The target is the UPF0125 protein JI745_26035 from Burkholderiales.

Target sequence, possibly one domain of the protein: MANAEPLAIELAYSPKPGKVERWALRLPAGSRVEDAILQSGVLTVHPELVLETLSVGVWGALRALDHPLRDRDRVEVYRPLKVDPKEARRLRYRSHRAKQAR

Starting nanobody (VHH) sequence: QVQLVETGGGLVQAGGSLRLSCAASGNTSNILLMGWFRQAPGKQRELVAAILSNGRILYADSVKGRFTISRDNTKGSVYLQMNSLKPEDTAVYYCAAIARISPYHMERYWGRGTQVTVSS

Predicted complex (target, then binder):
Amino acid sequence: MANAEPLAIELAYSPKPGKVERWALRLPAGSRVEDAILQSGVLTVHPELVLETLSVGVWGALRALDHPLRDRDRVEVYRPLKVDPKEARRLRYRSHRAKQAR
Amino acid sequence: QVQLVETGGGLVQAGGSLRLSCAASGNTSNILLMGWFRQAPGKQRELVAAILSNGRILYADSVKGRFTISRDNTKGSVYLQMNSLKPEDTAVYYCAAIARISPYHMERYWGRGTQVTVSS
């Protein structure tokens, strides 16, 4: 059978504020969010990622790891929280207000 | 649900060789990738070598040409052949695996580590 066109996927991860790492991936048709994560090598480069609490988005919308990808999707891996969730929300709220004031 | 046990560590003179083995047990059918990390005292744990989900192999620059990762797909074991060892390779070496535990979650498993000491 003829092969389906591969998907052109971008994966992004910000290991700290102000730094973003990006990978351009070509994945088989039918690939899912987890395939982008695993094939990028982001989990091997960043062993500190806490997979049980990992949040992943596609074009800014949170998605399950088995979510199917479409051509030109952008997969976003978010940092795991180092503080309790209440403290993390407080820090994001302060940052959000600072952006709005500008 | 996945247990990892490293063997093969020890004391060796600079220029020598060691072969590390990692045996996986438990629900090994859900393992998506495996690799080796190391941690020297006072340093962060760092990648040594990994086999990615697509079969690609990654090596840290500091070990390329000296270390070789391999996998026995029938046993689900991973190996690290370490040649031309240097004192700076001294560290605890950890086997790591990533496994799918549900449609929504993956989990990382670590072995307890095996000490590799390279004397000058």
């Amino acid at each position: 059978m003829a092969n389906a066109e591969p998907l052109a996927i971008e994966l992004a991860y910000s290991p700290k504020p102000g730094k973003v790492e990006r990978w351009a991936l070509r994945l088989p048709a039918g690939s899912r969010v987890e395939d982008a994560i695993l094939q990028s090598g982001v989990l091997t480069v960043h062993p500190e990622l806490v997979l049980e609490t990992l949040s992943v988005g596609v074009w800014g919308a949170l998605r399950a790891l088995d979510h199917p990808l479409r051509d030109r999707d952008r997969v976003e891996v978010y940092r795991p929280l180092k503080v309790d969730p209440k403290e993390a929300r407080r820090l994001r709220y302060r940052s959000h207000r600072a952006k709005q004031a500008r | 649900q996945v247990q990892l046990v490293e063997t093969g560590g020890g004391l060796v003179q600079a220029g020598g060789s060691l072969r590390l083995s990692c045996a996986a047990s438990g629900n090994t059918s859900n393992i998506l990738l495996m690799g080796w990390f190391r941690q020297a005292p006072g340093k962060q744990r760092e990648l040594v070598a990994a086999i990615l989900s697509n079969g690609r192999i990654l090596y840290a620059d500091s070990v390329k040409g000296r270390f070789t990762i391999s996998r026995d797909n029938t046993k689900g074991s991973v190996y690290l052949q370490m040649n031309s060892l240097k004192p700076e390779d001294t560290a605890v070496y950890y086997c790591a695996a990533i496994a799918r535990i549900s449609p929504y979650h993956m989990e990382r498993y670590w072995g307890r580590g095996t000490q590799v000491t390279v004397s000058s």

Every structure and every effect on binding described here comes from computation, not from experiment.

Applied to the starting nanobody, L52K in CDR2 (numbered sequentially along the chain) is predicted to strongly disfavor binding. The leucine rests against target G41, whereas the lysine mutant cannot be placed reliably on the target. Glycine has no side chain to pair with a charge, so burying lysine here is probably costly. The starting design remains the parent sequence.

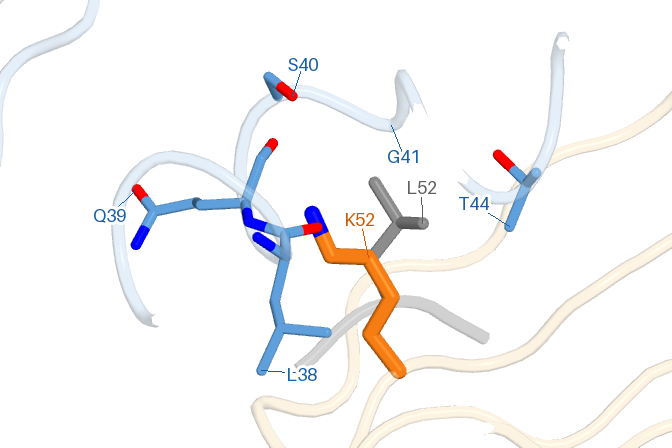
L52K laid onto the parent's pose, with the old side chain in gray, the new one in orange and target L38, Q39, S40, G41 and T44 in blue. In every panel, a dashed line is a polar contact in that particular model; some don't hold up in repeat predictions, and the text doesn't count them.

The modeled complex suggests that N54H, also in CDR2, tightens binding. The asparagine lies against target Q39, while the histidine only grazes target D35, which hardly explains the gain. The cause may lie in the surrounding rearrangement: binder L52 leaves target G41 for target L38, which also gains binder I98 and loses binder S53. N54H joins the parent sequence.

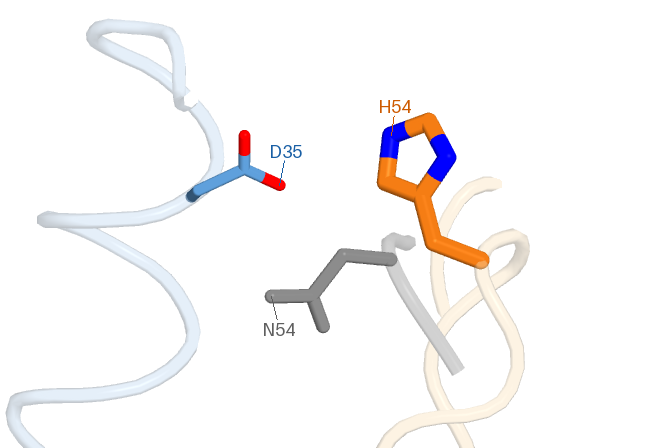
N54H near target D35, with the earlier binder laid onto the mutant's pose.

Due to H105E in CDR3, the predicted interaction is severely undermined. The histidine sits against target E52, and the mutant has no dependable binding geometry. Placing one carboxylate beside another plausibly causes repulsion, and H105 is kept.

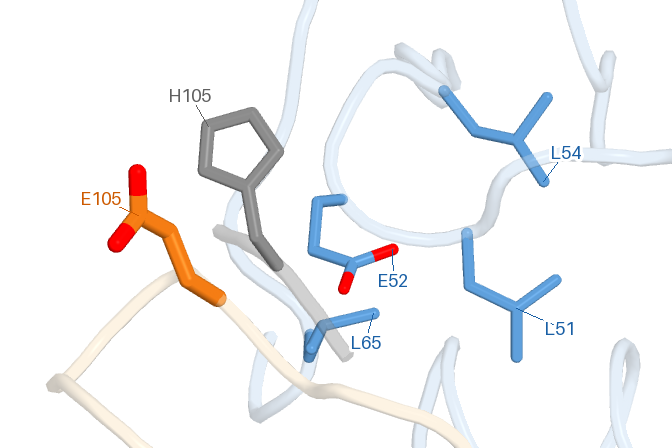
H105E laid onto the parent's pose, beside target L51, E52, L54 and L65.

With L32F in place in CDR1, predicted binding falls sharply. In the parent sequence, this leucine touches target E34 and L38. The mutant's placement is uncertain, so we can only infer that a rigid ring fits this space poorly despite being hydrophobic. L32 stays.

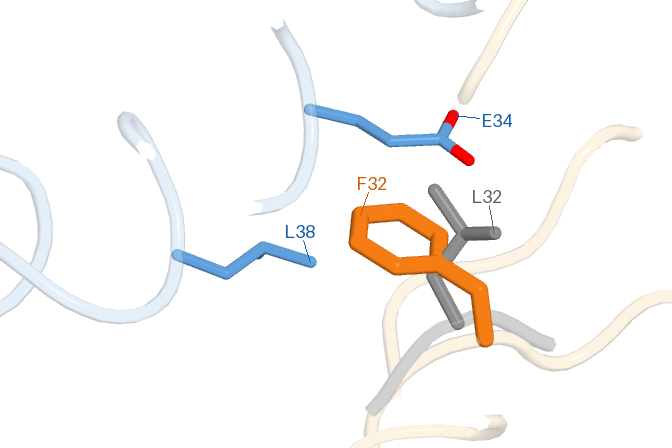
L32F laid onto the parent's pose, beside target E34 and L38.

Our model suggests that R108Y in CDR3 greatly hinders recognition of the target. The arginine donates a hydrogen bond to the backbone of target L43 and lies along target P47 and L51. No convincing complex emerges with tyrosine, which probably cannot reproduce that combination of a flexible stem and a hydrogen-bonding tip. The substitution is dropped.

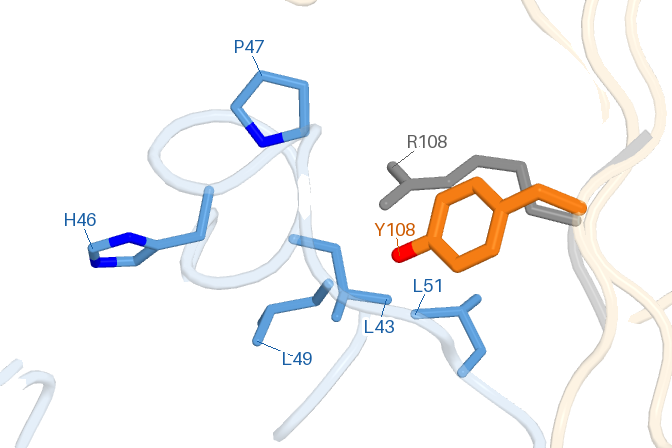
R108Y laid onto the parent's pose, among target L43, H46, P47, L49 and L51.

When R56W in CDR2 and Y104L in CDR3 are applied together, contact with the target is expected to weaken greatly. In the parent sequence, R56 touches and hydrogen-bonds to target Q39, and Y104 rests on target R63 and A64. The double mutant has no reliable placement, and by itself cannot tell us which substitution is responsible. Neither is kept.

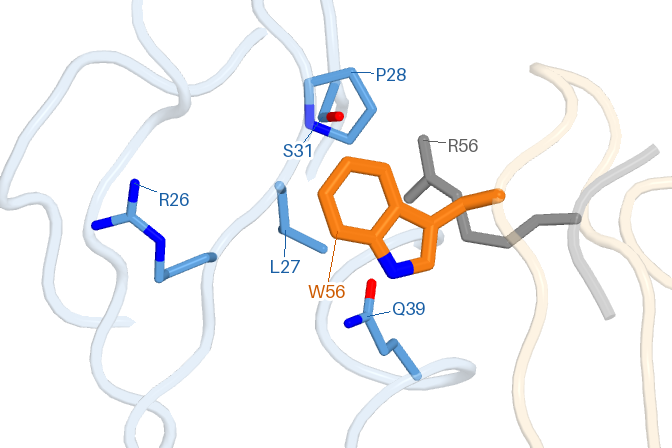
R56W with target R26, L27, P28, S31 and Q39.

Applied to the parent sequence, R108L is predicted to strongly disfavor binding. Leucine could in principle cover target P47 and L51, but its side chain cannot hydrogen-bond to the backbone of target L43, and the model finds no trustworthy arrangement. Together with the tyrosine mutant, this suggests that nonpolar contact alone is insufficient here. R108 stays.

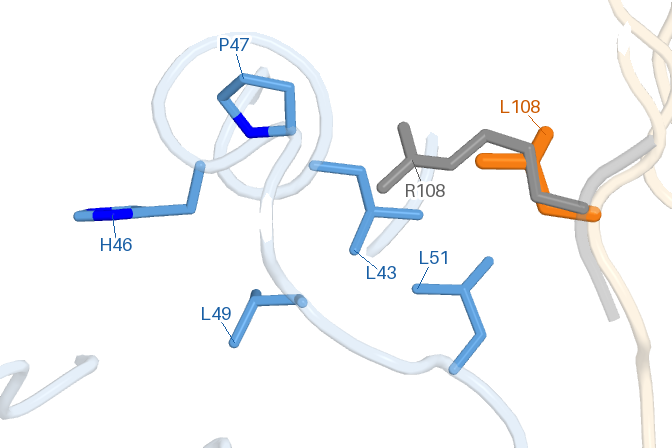
R108L laid onto the parent's pose, among target L43, H46, P47, L49 and L51.

Modeling suggests that Y104L alone greatly loosens binding. Without the tyrosine against target R63 and A64, the complex becomes uncertain, perhaps because leucine's shape suits that loop poorly. This substitution is enough to account for the earlier double mutant's result, leaving the effect of R56W unknown. Y104 is retained.

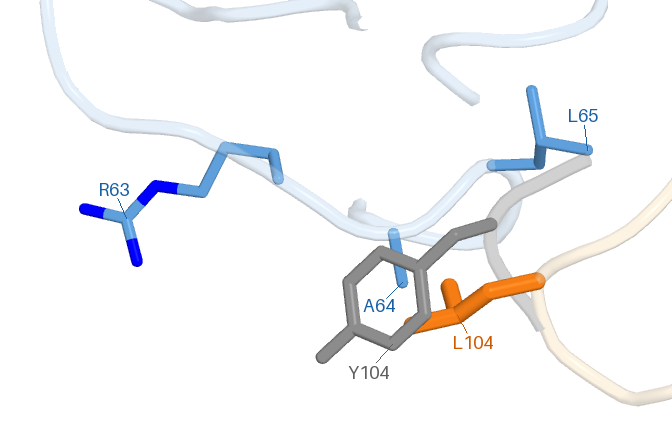
Y104L laid onto the parent's pose, beside target R63, A64 and L65.

Due to R56Y, the computed interaction is reinforced. Tyrosine gives up the arginine's hydrogen bond to target Q39 but still lies against that residue. The binder shifts, so its R100 gains a salt bridge with target D66, its framework residues F37 and L47 leave target T44, and its Y104 leaves target R63. The gain could come from a flat ring covering the glutamine or from the shift itself. R56Y is carried forward.

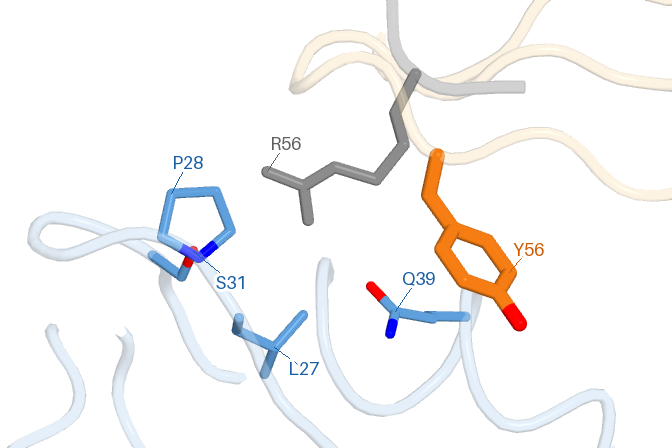
R56Y with target L27, P28, S31 and Q39.

With L52V in CDR2 and M106F in CDR3 in place, predicted binding rises. The smaller valine keeps contact with target L38 and releases target Q39. The methionine touches target L38, L51 and L65; phenylalanine retains these, adds target E34, I37 and L43, and makes a backbone-to-backbone hydrogen bond with target E52.

The binder shifts again, bringing its F37 and L47 back to target T44 and its F37 onto target P47. Meanwhile, binder L32 leaves target E34, and binder R100 loses target D66. Better filling of a hydrophobic pocket is a likely explanation, although neither substitution is tested alone. Both enter the parent sequence.

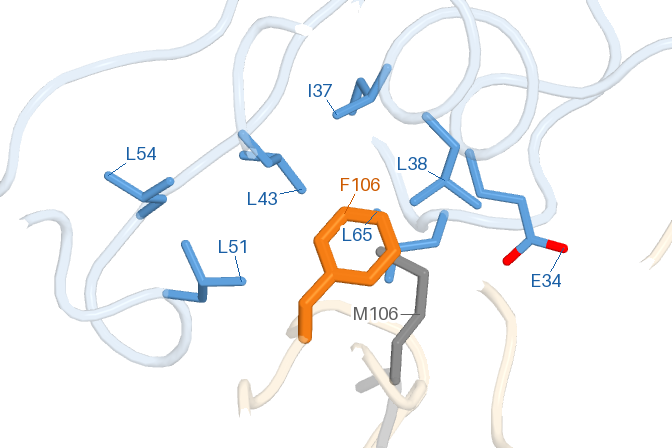
M106F among target E34, I37, L38, L43, L51, L54 and L65.

Our model suggests that F106L hinders recognition of the target. Of the residues around the ring, leucine reaches only target L51 and L65, and the backbone hydrogen bond moves from target E52 to L51. As the pose shifts, binder I98 also loses target L43, and binder F37 loses target P47. This supports the idea that the pocket needs a large hydrophobic group, and F106 stays.

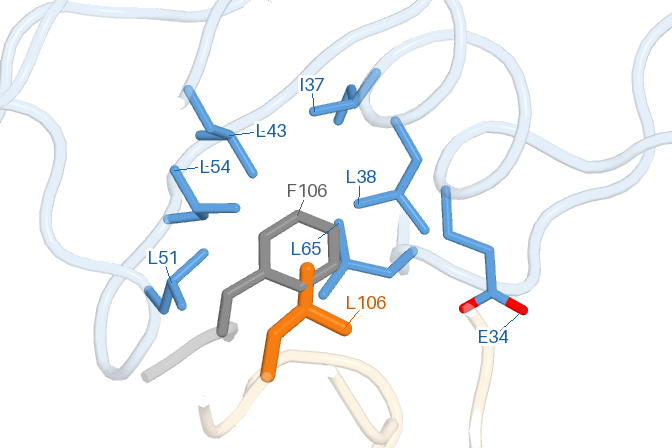
F106L among target E34, I37, L38, L43, L51, L54 and L65.

When E107R is applied in CDR3, contact with the target is expected to strengthen. The glutamate sits near another negative charge, target E52, and arginine turns that pairing into a salt bridge. No other contacts change, so replacing repulsion with attraction is the natural reading. R107 becomes part of the parent sequence.

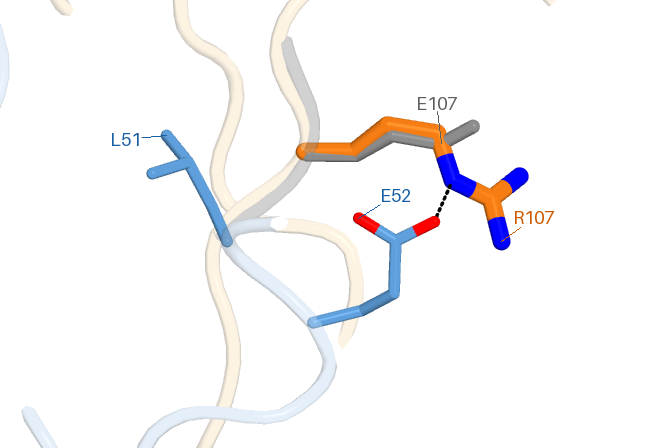
E107R beside target L51 and E52.

Applied to the parent sequence, R100K in CDR3 is predicted to be roughly binding-neutral. Both side chains form a salt bridge with target E34. Lysine also touches target L65 and avoids the arginine's close approach to the positive target R32, without evident benefit. The shared charge seems to be what matters, and R100 is kept.

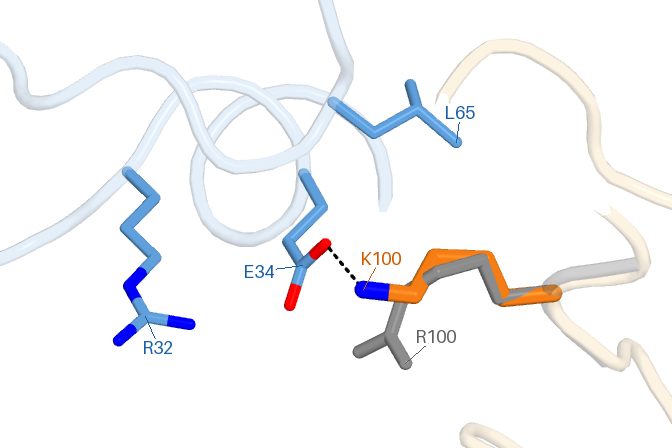
R100K with target R32, E34 and L65.

The modeled complex suggests that H54N and Y104I together leave binding about the same. The histidine by now hydrogen-bonds to target Q39, whereas the restored asparagine only brushes target D35 and Q39. Isoleucine holds target A64 but loses target R63. New contacts may compensate, since binder I98 reaches target L38 and binder H105 hydrogen-bonds to the backbone of target E52. Position 104 therefore seems not to need a ring in every setting, although the different backgrounds prevent a direct comparison of isoleucine with leucine. The parent sequence is unchanged.

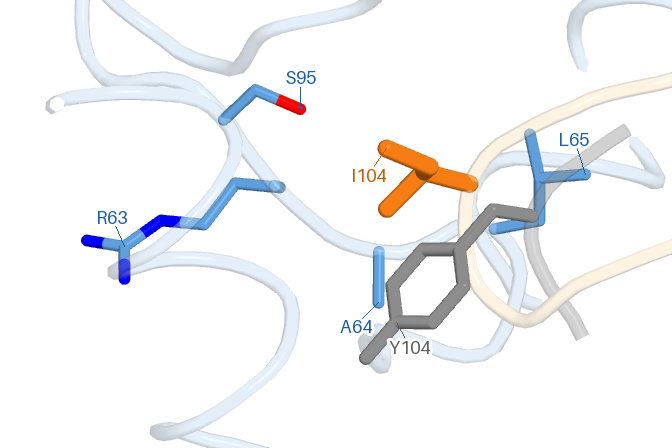
Y104I with target R63, A64, L65 and S95.

Due to L33F in CDR1, the predicted interaction is undermined. Phenylalanine keeps the leucine's contact with target L38 and extends to target T44. Other contacts appear, including a hydrogen bond from binder S53 to target D35, but binder H54 loses its hold on target Q39. The larger ring may disturb how CDR2 sits, a reminder that added contacts need not improve an interface. L33 stays.

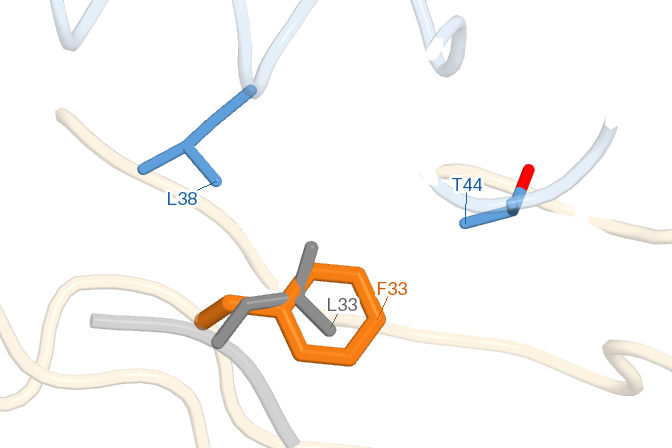
L33F beside target L38 and T44.

With H105P and R107H in place, computed binding falls steeply. Proline keeps the contact with target E52 and adds target L65, while H107 replaces the salt bridge to target E52 with a hydrogen bond. Binder H54 also loses target Q39, and binder F37 loses target P47. Weaker charge pairing, proline's restriction of the loop backbone, or both could be responsible. Neither substitution is kept.

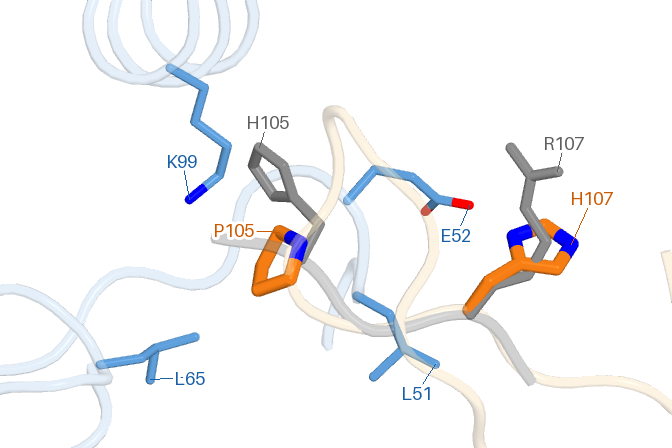
H105P and R107H with target L51, E52, L65 and K99, with the earlier binder laid onto the mutant's pose.

Our model suggests that L33Y in CDR1, combined with P103K in CDR3, greatly hinders recognition. Tyrosine still touches target L38, but binder H54 loses target Q39, as it does with phenylalanine at position 33. The backbone of P103 hydrogen-bonds to that of target L65, whereas lysine merely skims target D66. Extra bulk in CDR1 and a more flexible CDR3 may both contribute, and the pair is discarded.

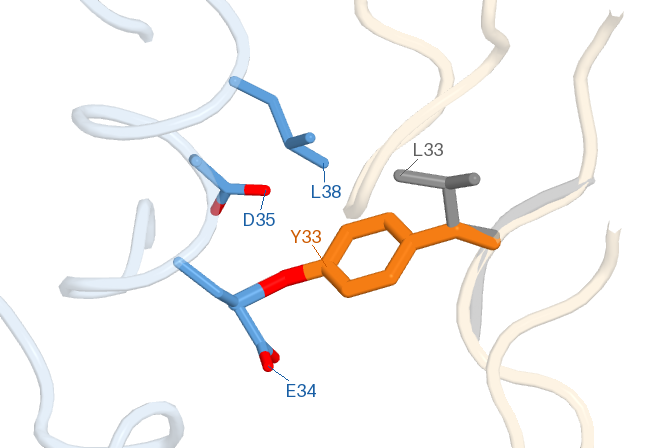
L33Y with target E34, D35 and L38, with the earlier binder laid onto the mutant's pose.

When R108K is applied, contact with the target is expected to weaken. In the current parent sequence, arginine hydrogen-bonds to the backbone of target L43, H46, P47 and L49. Lysine keeps only the bonds to L43 and P47, and still lies along target L51 but no longer against P47. Since the charge is preserved, arginine's broad guanidinium group is probably the important feature. R108 stays.

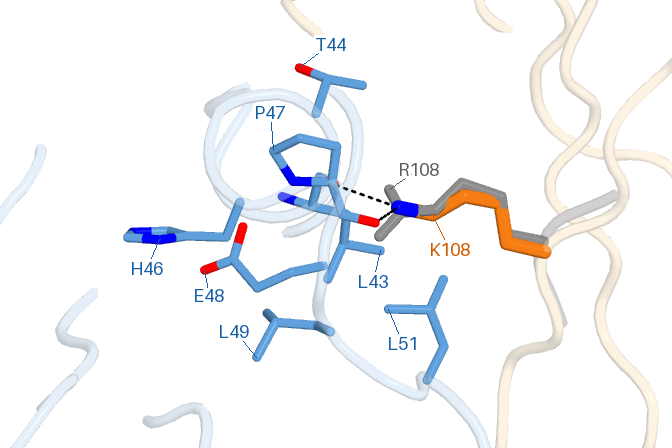
R108K among target L43, T44, H46, P47, E48, L49 and L51.

The best design overall carries L52V, N54H, R56Y, M106F and E107R. Its interface is modeled with confidence, and it is predicted to bind far better than the starting nanobody.

Final sequence: QVQLVETGGGLVQAGGSLRLSCAASGNTSNILLMGWFRQAPGKQRELVAAIVSHGYILYADSVKGRFTISRDNTKGSVYLQMNSLKPEDTAVYYCAAIARISPYHFRRYWGRGTQVTVSS

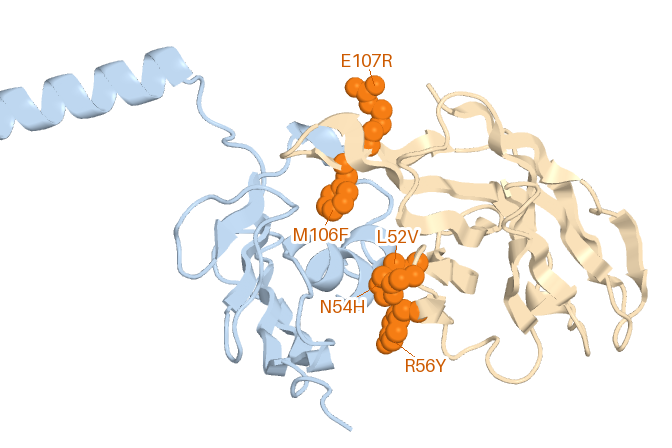
The whole final complex, with the target in pale blue, the binder in pale orange and the side chains that differ from the start as orange spheres.

Against this target, the predictions favor an interface led by CDR3. They prefer a large hydrophobic ring at binder position 106, among target I37, L38, L43, L51 and L65, and arginine at 108 to engage the target backbone from L43 to L49. They also favor positive charges facing the target's glutamates: arginine at 107 for E52, and arginine or lysine at 100 for E34. Binder P103, Y104 and H105 are best retained, although isoleucine at 104 is tolerated alongside H54N.

Around that core, the favored binder surrounds target L38 with modest aliphatic side chains at 32, 33 and 52, meets target Q39 with H54 and Y56, and covers target T44 and P47 with framework F37, L47 and W110. The predictions argue against aromatic rings at binder positions 32 and 33, lysine at 52, leucine at 104 or 106, negative charge near target E52, and replacing binder R108, even with lysine.